The target was a DUF3347 domain-containing protein from Croceibacter.

Target sequence: MKNLQSIAIASVLVLNLMACKDAGETNKVEQVTSKEHKEEELSKTTELEFNNETSEQLFNSYLKIKDALVASNLKEANSGAKELKEVLGEDLKTVAIIQEAKTLEEARSQMPRLSDEIEELVSSSITSGAIYKQYCPMALNNTGGYWLSSEEKIINPYFGDKMLKCGKIDSKIQ

Starting minibinder sequence: MREEFKEKLEKIMEEEDYDEKAQQFQELMMEVLEETEDKEEKREYYKVMLEAVEKSPDEEFKDSYKDVVKYVIENL

Computed backbone of the complex, before any changes:
């Protein structure tokens, strides 16, 4: 490539000088806004994958519990916990409590610990995509609540319909 | 109450895009909860936020956040 190293030289001079300038900076834009956020923004451009079936099943059973709590469906949360227990092959206290919970409050109280336990169990097995650890500090009487999702979109499992959008992405696990 | 907080809240409540307003409001709620040590001082901040929500002409925002702020106050 003709002197492809000269590209490096050109980058040094060209952008330093133009970028520094007032001339360069002003015109834009006033182009203020293009709020047409797109749908092209793929919320999940790379599918979440694990290097073993057990990790995949653990995470999917966890998501069944989380989605049930989003929907305020206690029976489905109990069912998801039973499923997760079968995949684990052992008893975690968090899972046992959710399986036997008699109120949504009881089940939701276990989600931060369960989320940490599932993260620990599956994080090293991720081979593509990401898990998003999400957080609402107002959950659980202002003590804070974490949950895991395969998507960036915030759908809060602690409050039901009233506050589905309350939260933020705390971290990305890859 | 800090002047920075009042200025942030005023800007947030003037935001026209619902999703931006909601995100910034949540961020301010989290800031108060995490960066204010005194419970009574937290309560004062949240009461101002609740008043701003209750006065909002944005009915969707008001409906979504009035109960959220009240819940946080009640559990301080």
């Amino acid at each position: 490539m003709k002197n492809l190293q000269s590209i490096a030289i050109a980058s040094v001079l060209v952008l330093n000088l133009m970028a520094c300038k007032d001339a360069g900076e002003t015109n834009k834009v006033e182009q203020v806004t293009s709020k047409e956020h797109k749908e092209e923004e793929l919320s999940k451009t790379t599918e979440l994958e694990f290097n073993n079936e057990t990790s995949e099943q653990l995470f999917n059973s966890y998501l069944k519990i989380k989605d049930a709590l989003v929907a305020s469906n206690l029976k489905e949360a109990n069912s998801g916990a039973k499923e997760l227990k079968e995949v684990l092959g052992e008893d975690l206290k968090t899972v046992a409590i959710i399986q036997e919970a008699k109120t949504l409050e009881e089940a939701r109280s276990q989600m931060p610990r369960l989320s940490d336990e599932i993260e620990e169990l599956v994080s090293s097995s991720i081979t593509s995509g990401a898990i998003y650890k999400q957080y609402c500090p107002m959950a659980l009487n202002n003590t804070g609540g974490y949950w895991l999702s395969s998507e960036e979109k915030i759908i809060n499992p602690y409050f039901g319909d009233k506050m589905l959008k309350c939260g933020k992405i705390d971290s990305k696990i890859q | 109450m800090r002047e920075e907080f009042k200025e942030k809240l005023e800007k947030i409540m003037e935001e026209e895009d619902y999703d931006e307003k909601a995100q910034q409001f949540q961020e301010l709620m989290m800031e108060v909860l995490e960066e204010t040590e005194d419970k009574e001082e937290k309560r004062e901040y949240y009461k101002v936020m609740l008043e701003a929500v209750e006065k909002s002409p944005d009915e969707e925002f008001k409906d979504s956040y009035k109960d959220v702020v009240k819940y946080v106050i009640e559990n301080l």

All structures and outcomes described here came from prediction rather than measurement.

M30N amounted to a large downgrade in predicted binding from the starting design, which served as the first template. Met30, on binder helix 2, had rested against target Pro137 and Lys168, whereas the asparagine variant could not be placed reliably on the target. A short polar amide probably made a poor substitute for methionine's flexible, nonpolar chain.

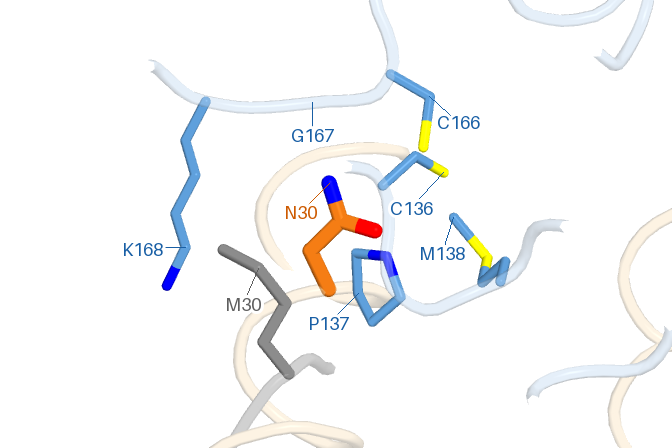
M30N, with the old side chain in gray, the new one in orange and target residues, including Pro137, Met138 and Lys168, in blue. The close-ups each come from a single predicted structure, whose polar contacts are dashed; the text counts only contacts that most of the models share.

When introduced into the same template, M30H impaired predicted binding. Again, no dependable bound arrangement emerged. Histidine is larger than asparagine but still polar, suggesting that the surface around target Pro137 preferred a hydrophobic partner. The binder kept Met30.

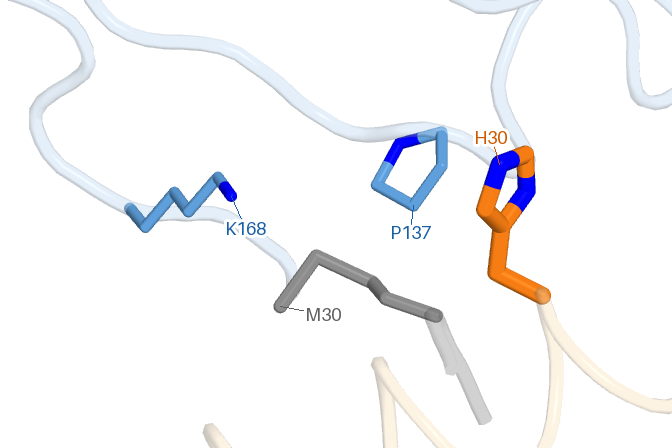
M30H beside target Pro137 and Lys168.

The Q26W/V68W variant was predicted to bind worse. Binder Trp26 spread over target Met138, Met163, Lys165 and Cys166, while Trp68, on helix 4, reached target Phe159 as well as Met163. However, the hydrogen bond from binder Gln26 to the target Gly167 backbone disappeared. The added bulk may not have repaid that loss, although neither mutation was tested alone.

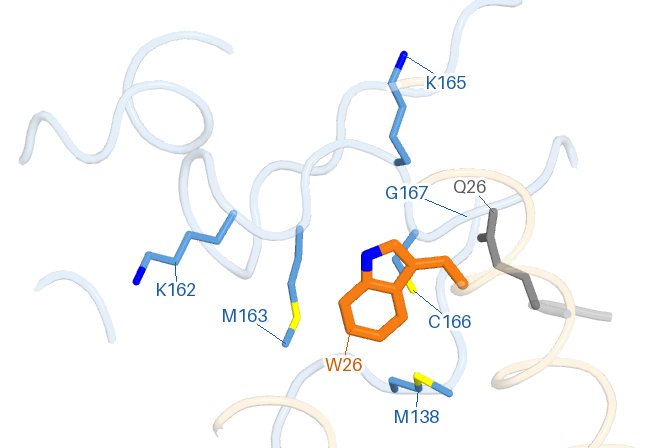
Q26W with target Met138, Met163, Lys165, Cys166 and Gly167.

Introduced on its own, Q26E was an improvement in modelled binding and gave the new template. Binder Glu26 traded the hydrogen bond to target Gly167 for bonds to the Lys165 and Cys166 backbone, and lay against both residues and Met163. Its carboxylate probably suited the loop's backbone amides and nearby positive charge. Binder Ala22 also gained contact with target Lys165, and binder Val68 with target Lys162.

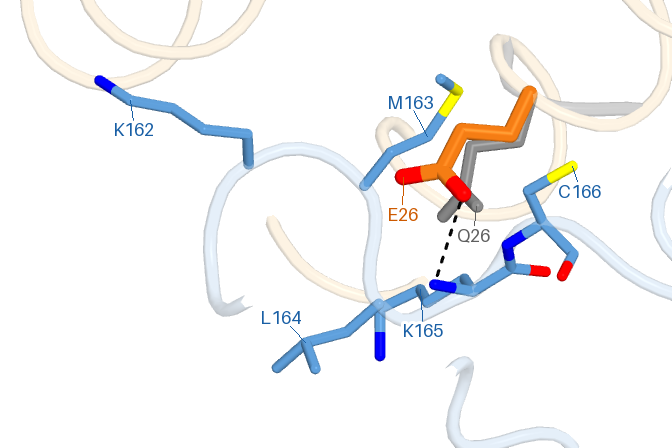
Q26E near target Met163, Lys165 and Cys166, with the old binder laid onto the new pose.

E26D/E34D represented a steep downgrade in predicted binding. Binder Asp26 kept the backbone hydrogen bond to target Cys166 but not to Lys165. Binder Asp34 preserved the salt bridge to target Lys168 but left Pro137, and binder Leu33 lost target Asn142. Both mutations conserved charge, so shorter reach was a likely cause.

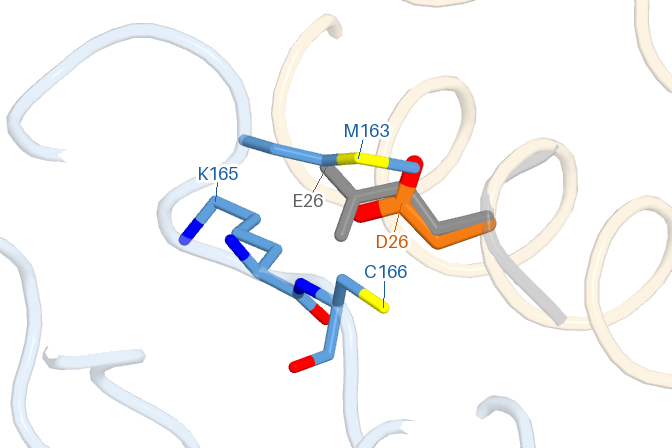
E26D near target Met163, Lys165 and Cys166, with the old binder superimposed on the new pose.

When placed in the template, Y71N had essentially no effect on predicted binding and was not retained. Binder Tyr71 had hydrogen-bonded to target Asn141 and leaned on Phe159, whereas Asn71 made no lasting contact. Some neighbouring contacts also lapsed, but new ones may have compensated: binder Gln23, Met29 and Tyr46 met target Lys165, Met163 and Met138, respectively.

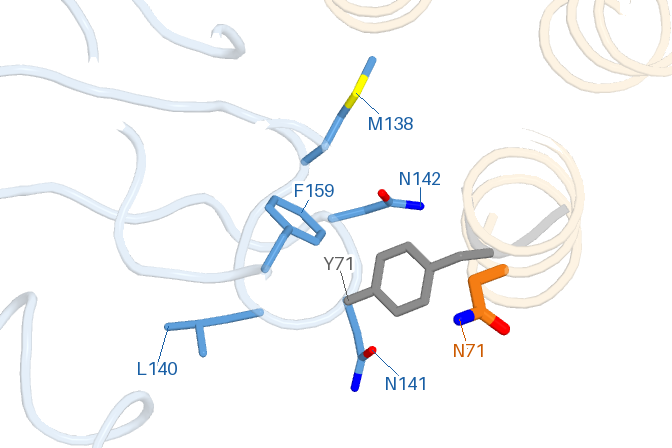
Y71N with target Met138, Asn141, Asn142 and Phe159.

The D19Y/N75H variant bound worse, according to the prediction. Binder Tyr19 touched target Lys165 as the aspartate had, and binder His75 kept the contacts with target Asn141 and Asn142 while adding a hydrogen bond to Asn141. Apart from binder Ala22 parting from target Lys165, the contacts offered little explanation.

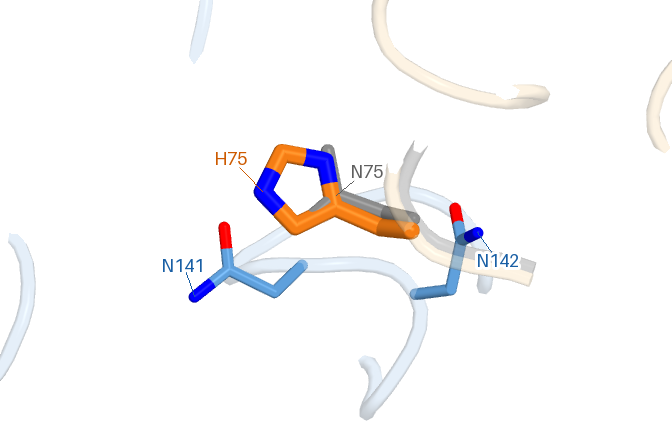
N75H beside target Asn141 and Asn142.

Introduced together, E34H/L76Y were a severe setback for predicted binding. Binder Glu34 had paired with target Lys168 and rested on Pro137, while the terminal Leu76 had only grazed target Asn142. The variant's placement was too uncertain to assign new contacts, so neither the lost charge nor the bulkier terminus could be singled out.

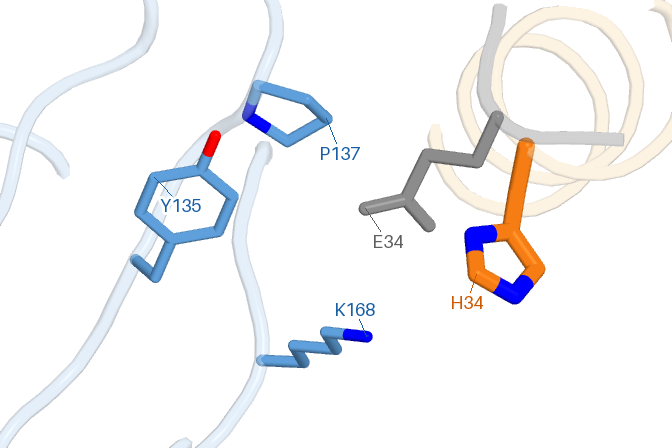
E34H with target Tyr135, Pro137 and Lys168.

L33I/Y65W was a major downgrade in computed binding, and yielded no trustworthy complex. Binder Leu33 had fitted against target Pro137, Met138 and Asn142, and binder Tyr65 had scarcely reached target Lys162. Isoleucine's branching near the backbone or tryptophan's larger ring might have disturbed the fit.

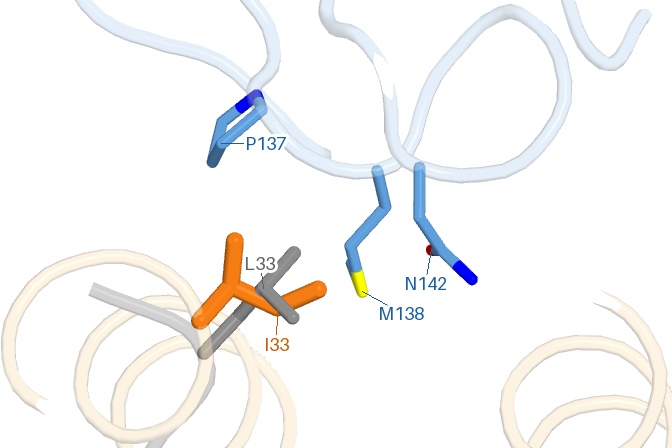
L33I with target Pro137, Met138 and Asn142.

When added to the template, E34W/V68Q weakened predicted binding. Binder Trp34 covered target Tyr135, Pro137 and Lys168 but could not form the salt bridge. Binder Gln68 stayed against target Lys162 and lost Met163, a nonpolar partner probably better matched by valine. Either loss could have contributed.

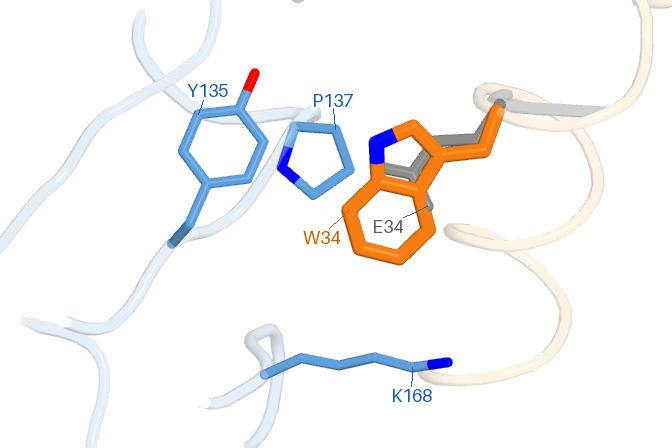
E34W beside target Tyr135, Pro137 and Lys168.

The Q23W/N75Q variant was expected to bind far worse. Binder residue 23 remained at the fringe of target Lys165. Binder Gln75 merely brushed target Asn141 and Asn142, giving up asparagine's close packing and backbone hydrogen bond, and binder Tyr71 lost its bond to the target Asn141 backbone. The longer amide may have unsettled this end of helix 4.

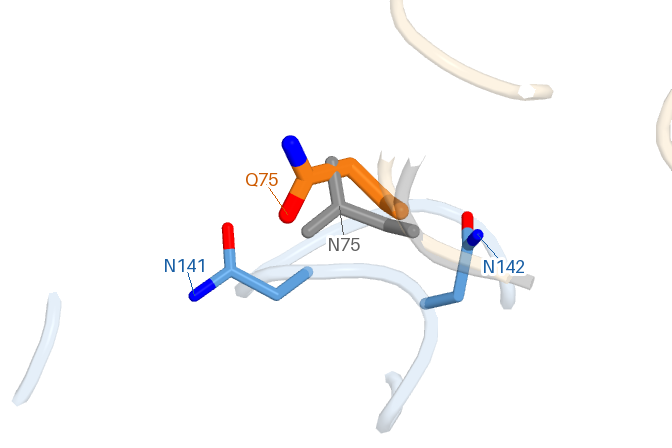
N75Q with target Asn141 and Asn142.

Introduced into the template, Q23R/L76F was a large setback for modelled binding. Binder positions 23 and 76 had only marginal contact with target Lys165 and Asn142, respectively, before and after. Binder Ala22 and Leu33, however, lost their hold on those same target residues. Repulsion between arginine and lysine was possible, but the contacts did not account for so large a decline.

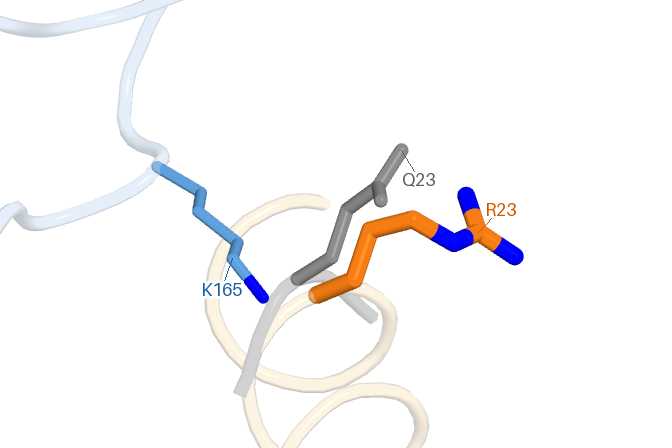
Q23R beside target Lys165.

E26F/L33T counted as a downgrade in predicted binding. Binder Phe26 still lay against target Met163, Lys165 and Cys166, but its ring could not reproduce glutamate's hydrogen bonds to the backbone, a plausible cost. Binder Thr33 kept leucine's partners with less nonpolar surface, and binder Ala22, Val68 and Tyr71 also lost interactions.

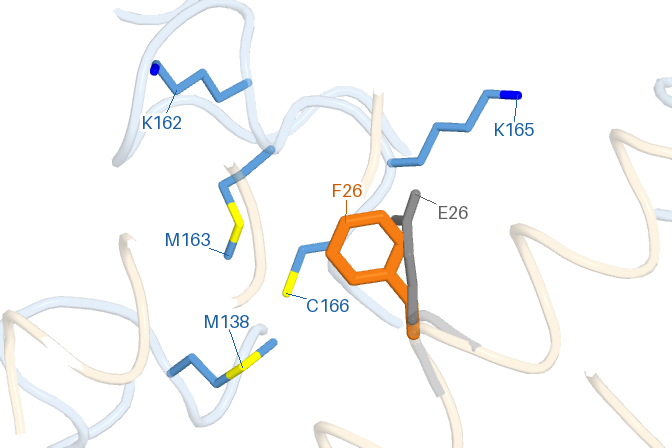
E26F near target Met163, Lys165 and Cys166, with the old binder laid onto the new pose.

When made alone, V72A impaired computed binding. Binder Val72 had sat against target Met138 and hydrogen-bonded through its backbone to target Asn142. Alanine hardly reached Met138 and lacked that bond, and binder Tyr71 released the target Asn141 backbone. Valine's bulk probably helped to seat helix 4, and the template kept it.

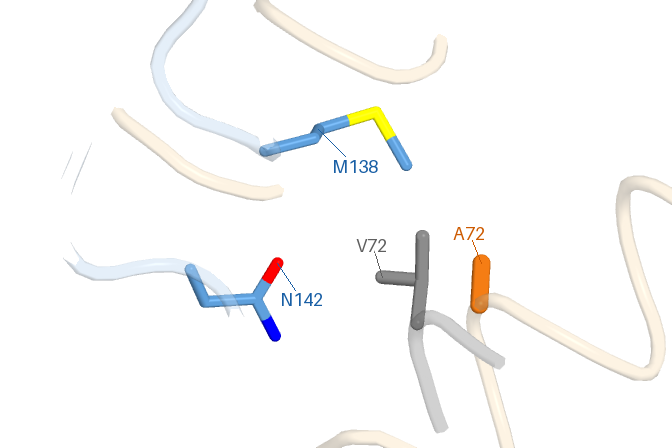
V72A with target Met138 and Asn142.

The L33F/S64Q variant was predicted to bind better and became the template, with Q26E retained. Binder Phe33 offered a broader, aromatic face to leucine's former partners, target Pro137, Met138 and Asn142. Where binder Ser64 had only skimmed target Lys162, Gln64 lay along it and hydrogen-bonded to the backbone of Asp161 and Lys162. Binder Met29 also gained target Met163. Fuller packing, longer polar reach or both could have been responsible.

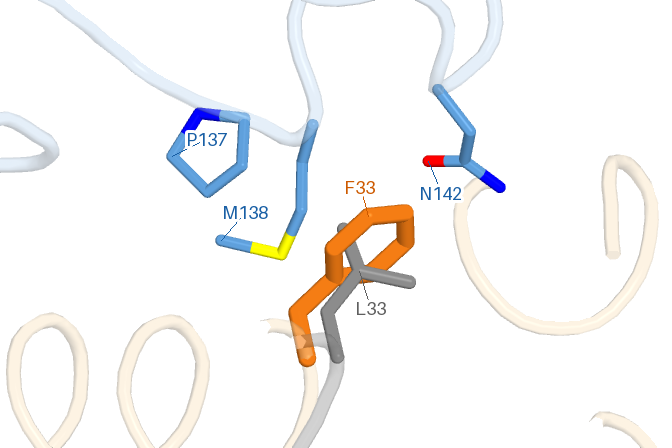
L33F beside target Pro137, Met138 and Asn142.

Introduced into this new template, E26N was a marked setback for predicted binding. Binder Asn26 still hydrogen-bonded to the target Lys165 backbone and touched Cys166, but lost the bond to Cys166 and the packing against Met163 and Lys165. Binder Ala22 and Met29 also lost contacts, and a new salt bridge from binder Asp67 to target Lys162 did not make up the difference. Glutamate's length, and perhaps its charge, appeared to matter.

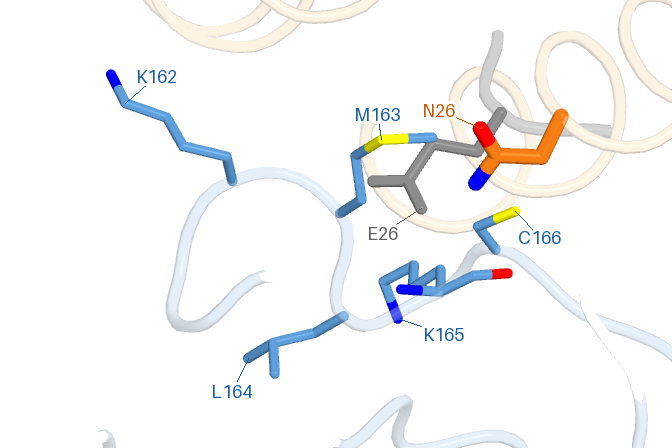
E26N with target Lys162, Met163, Lys165 and Cys166.

Y46F/Y71K amounted to a large upgrade in predicted binding and was carried into the template. Lacking tyrosine's hydroxyl, Phe46 on binder helix 3 settled against target Met138, previously almost out of reach. Binder Met30 also gained target Met138, and binder Tyr65 gained target Met163. Binder Lys71, meanwhile, gave up the hydrogen bonds to target Asn141 and the contact with Phe159. Closer nonpolar packing around the target methionines was a plausible explanation, but the mutations were not tested separately.

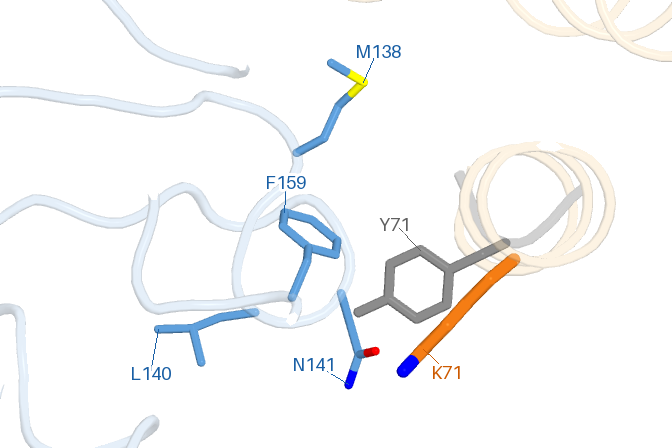
Y71K with target Met138, Leu140, Asn141 and Phe159.

When introduced into that template, E34L/Y65N left predicted binding about the same and was not adopted. Binder Leu34 kept target Pro137 without the Lys168 salt bridge, binder Asn65 withdrew from target Met163, and binder Gln64 lost its interactions with target Asp161 and Lys162. The contacts did not explain why these losses were tolerated, but none seemed indispensable in this background.

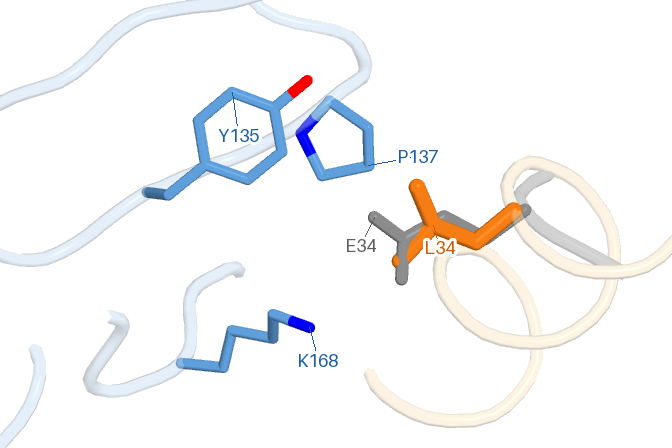
E34L with target Tyr135, Pro137 and Lys168.

The best design overall carried Q26E/L33F/Y46F/S64Q/Y71K. It had a confidently modelled interface and was predicted to bind far better than the starting design.

Final sequence: MREEFKEKLEKIMEEEDYDEKAQQFEELMMEVFEETEDKEEKREYFKVMLEAVEKSPDEEFKDQYKDVVKKVIENL

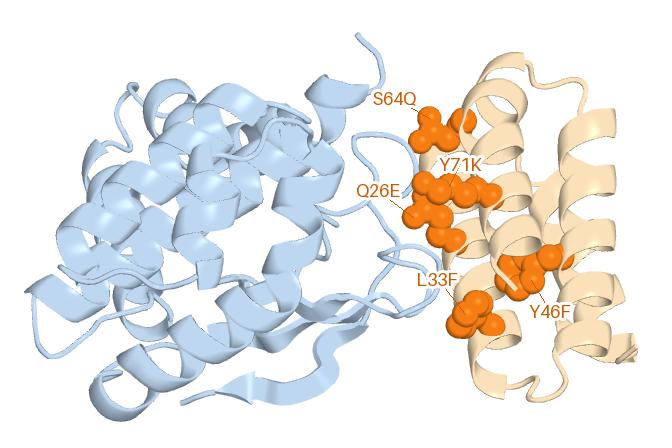
The whole final complex, with the target in pale blue, the binder in pale orange and side chains that differ from the start as orange spheres.

The predictions favored a binder that surrounded target Pro137, Met138 and Met163 with nonpolar side chains and hydrogen-bonded to the adjoining loop backbone. Single mutations gave the clearest support to binder Glu26, long enough to bond to both target Lys165 and Cys166, and to hydrophobic Met30 and Val72 against target Pro137 and Met138. Binder Met29 and Val68 extended this packing, and Asn75 met target Asn141 and Asn142. Binder Phe33 with Gln64, and Phe46 with Lys71, were favored as pairs. The hydrogen bonds of binder Tyr71 and the salt bridge of binder Glu34 appeared replaceable.

The predictions disfavored polar residues at binder position 30, a smaller side chain at 72, and shorter or aromatic side chains at 26. Variants that enlarged binder Asn75 or Gln23 also fared poorly, although these changes, like the aromatics at 26, always came with a second mutation. Adding bulk simply to touch more of the target did not reliably improve predicted binding.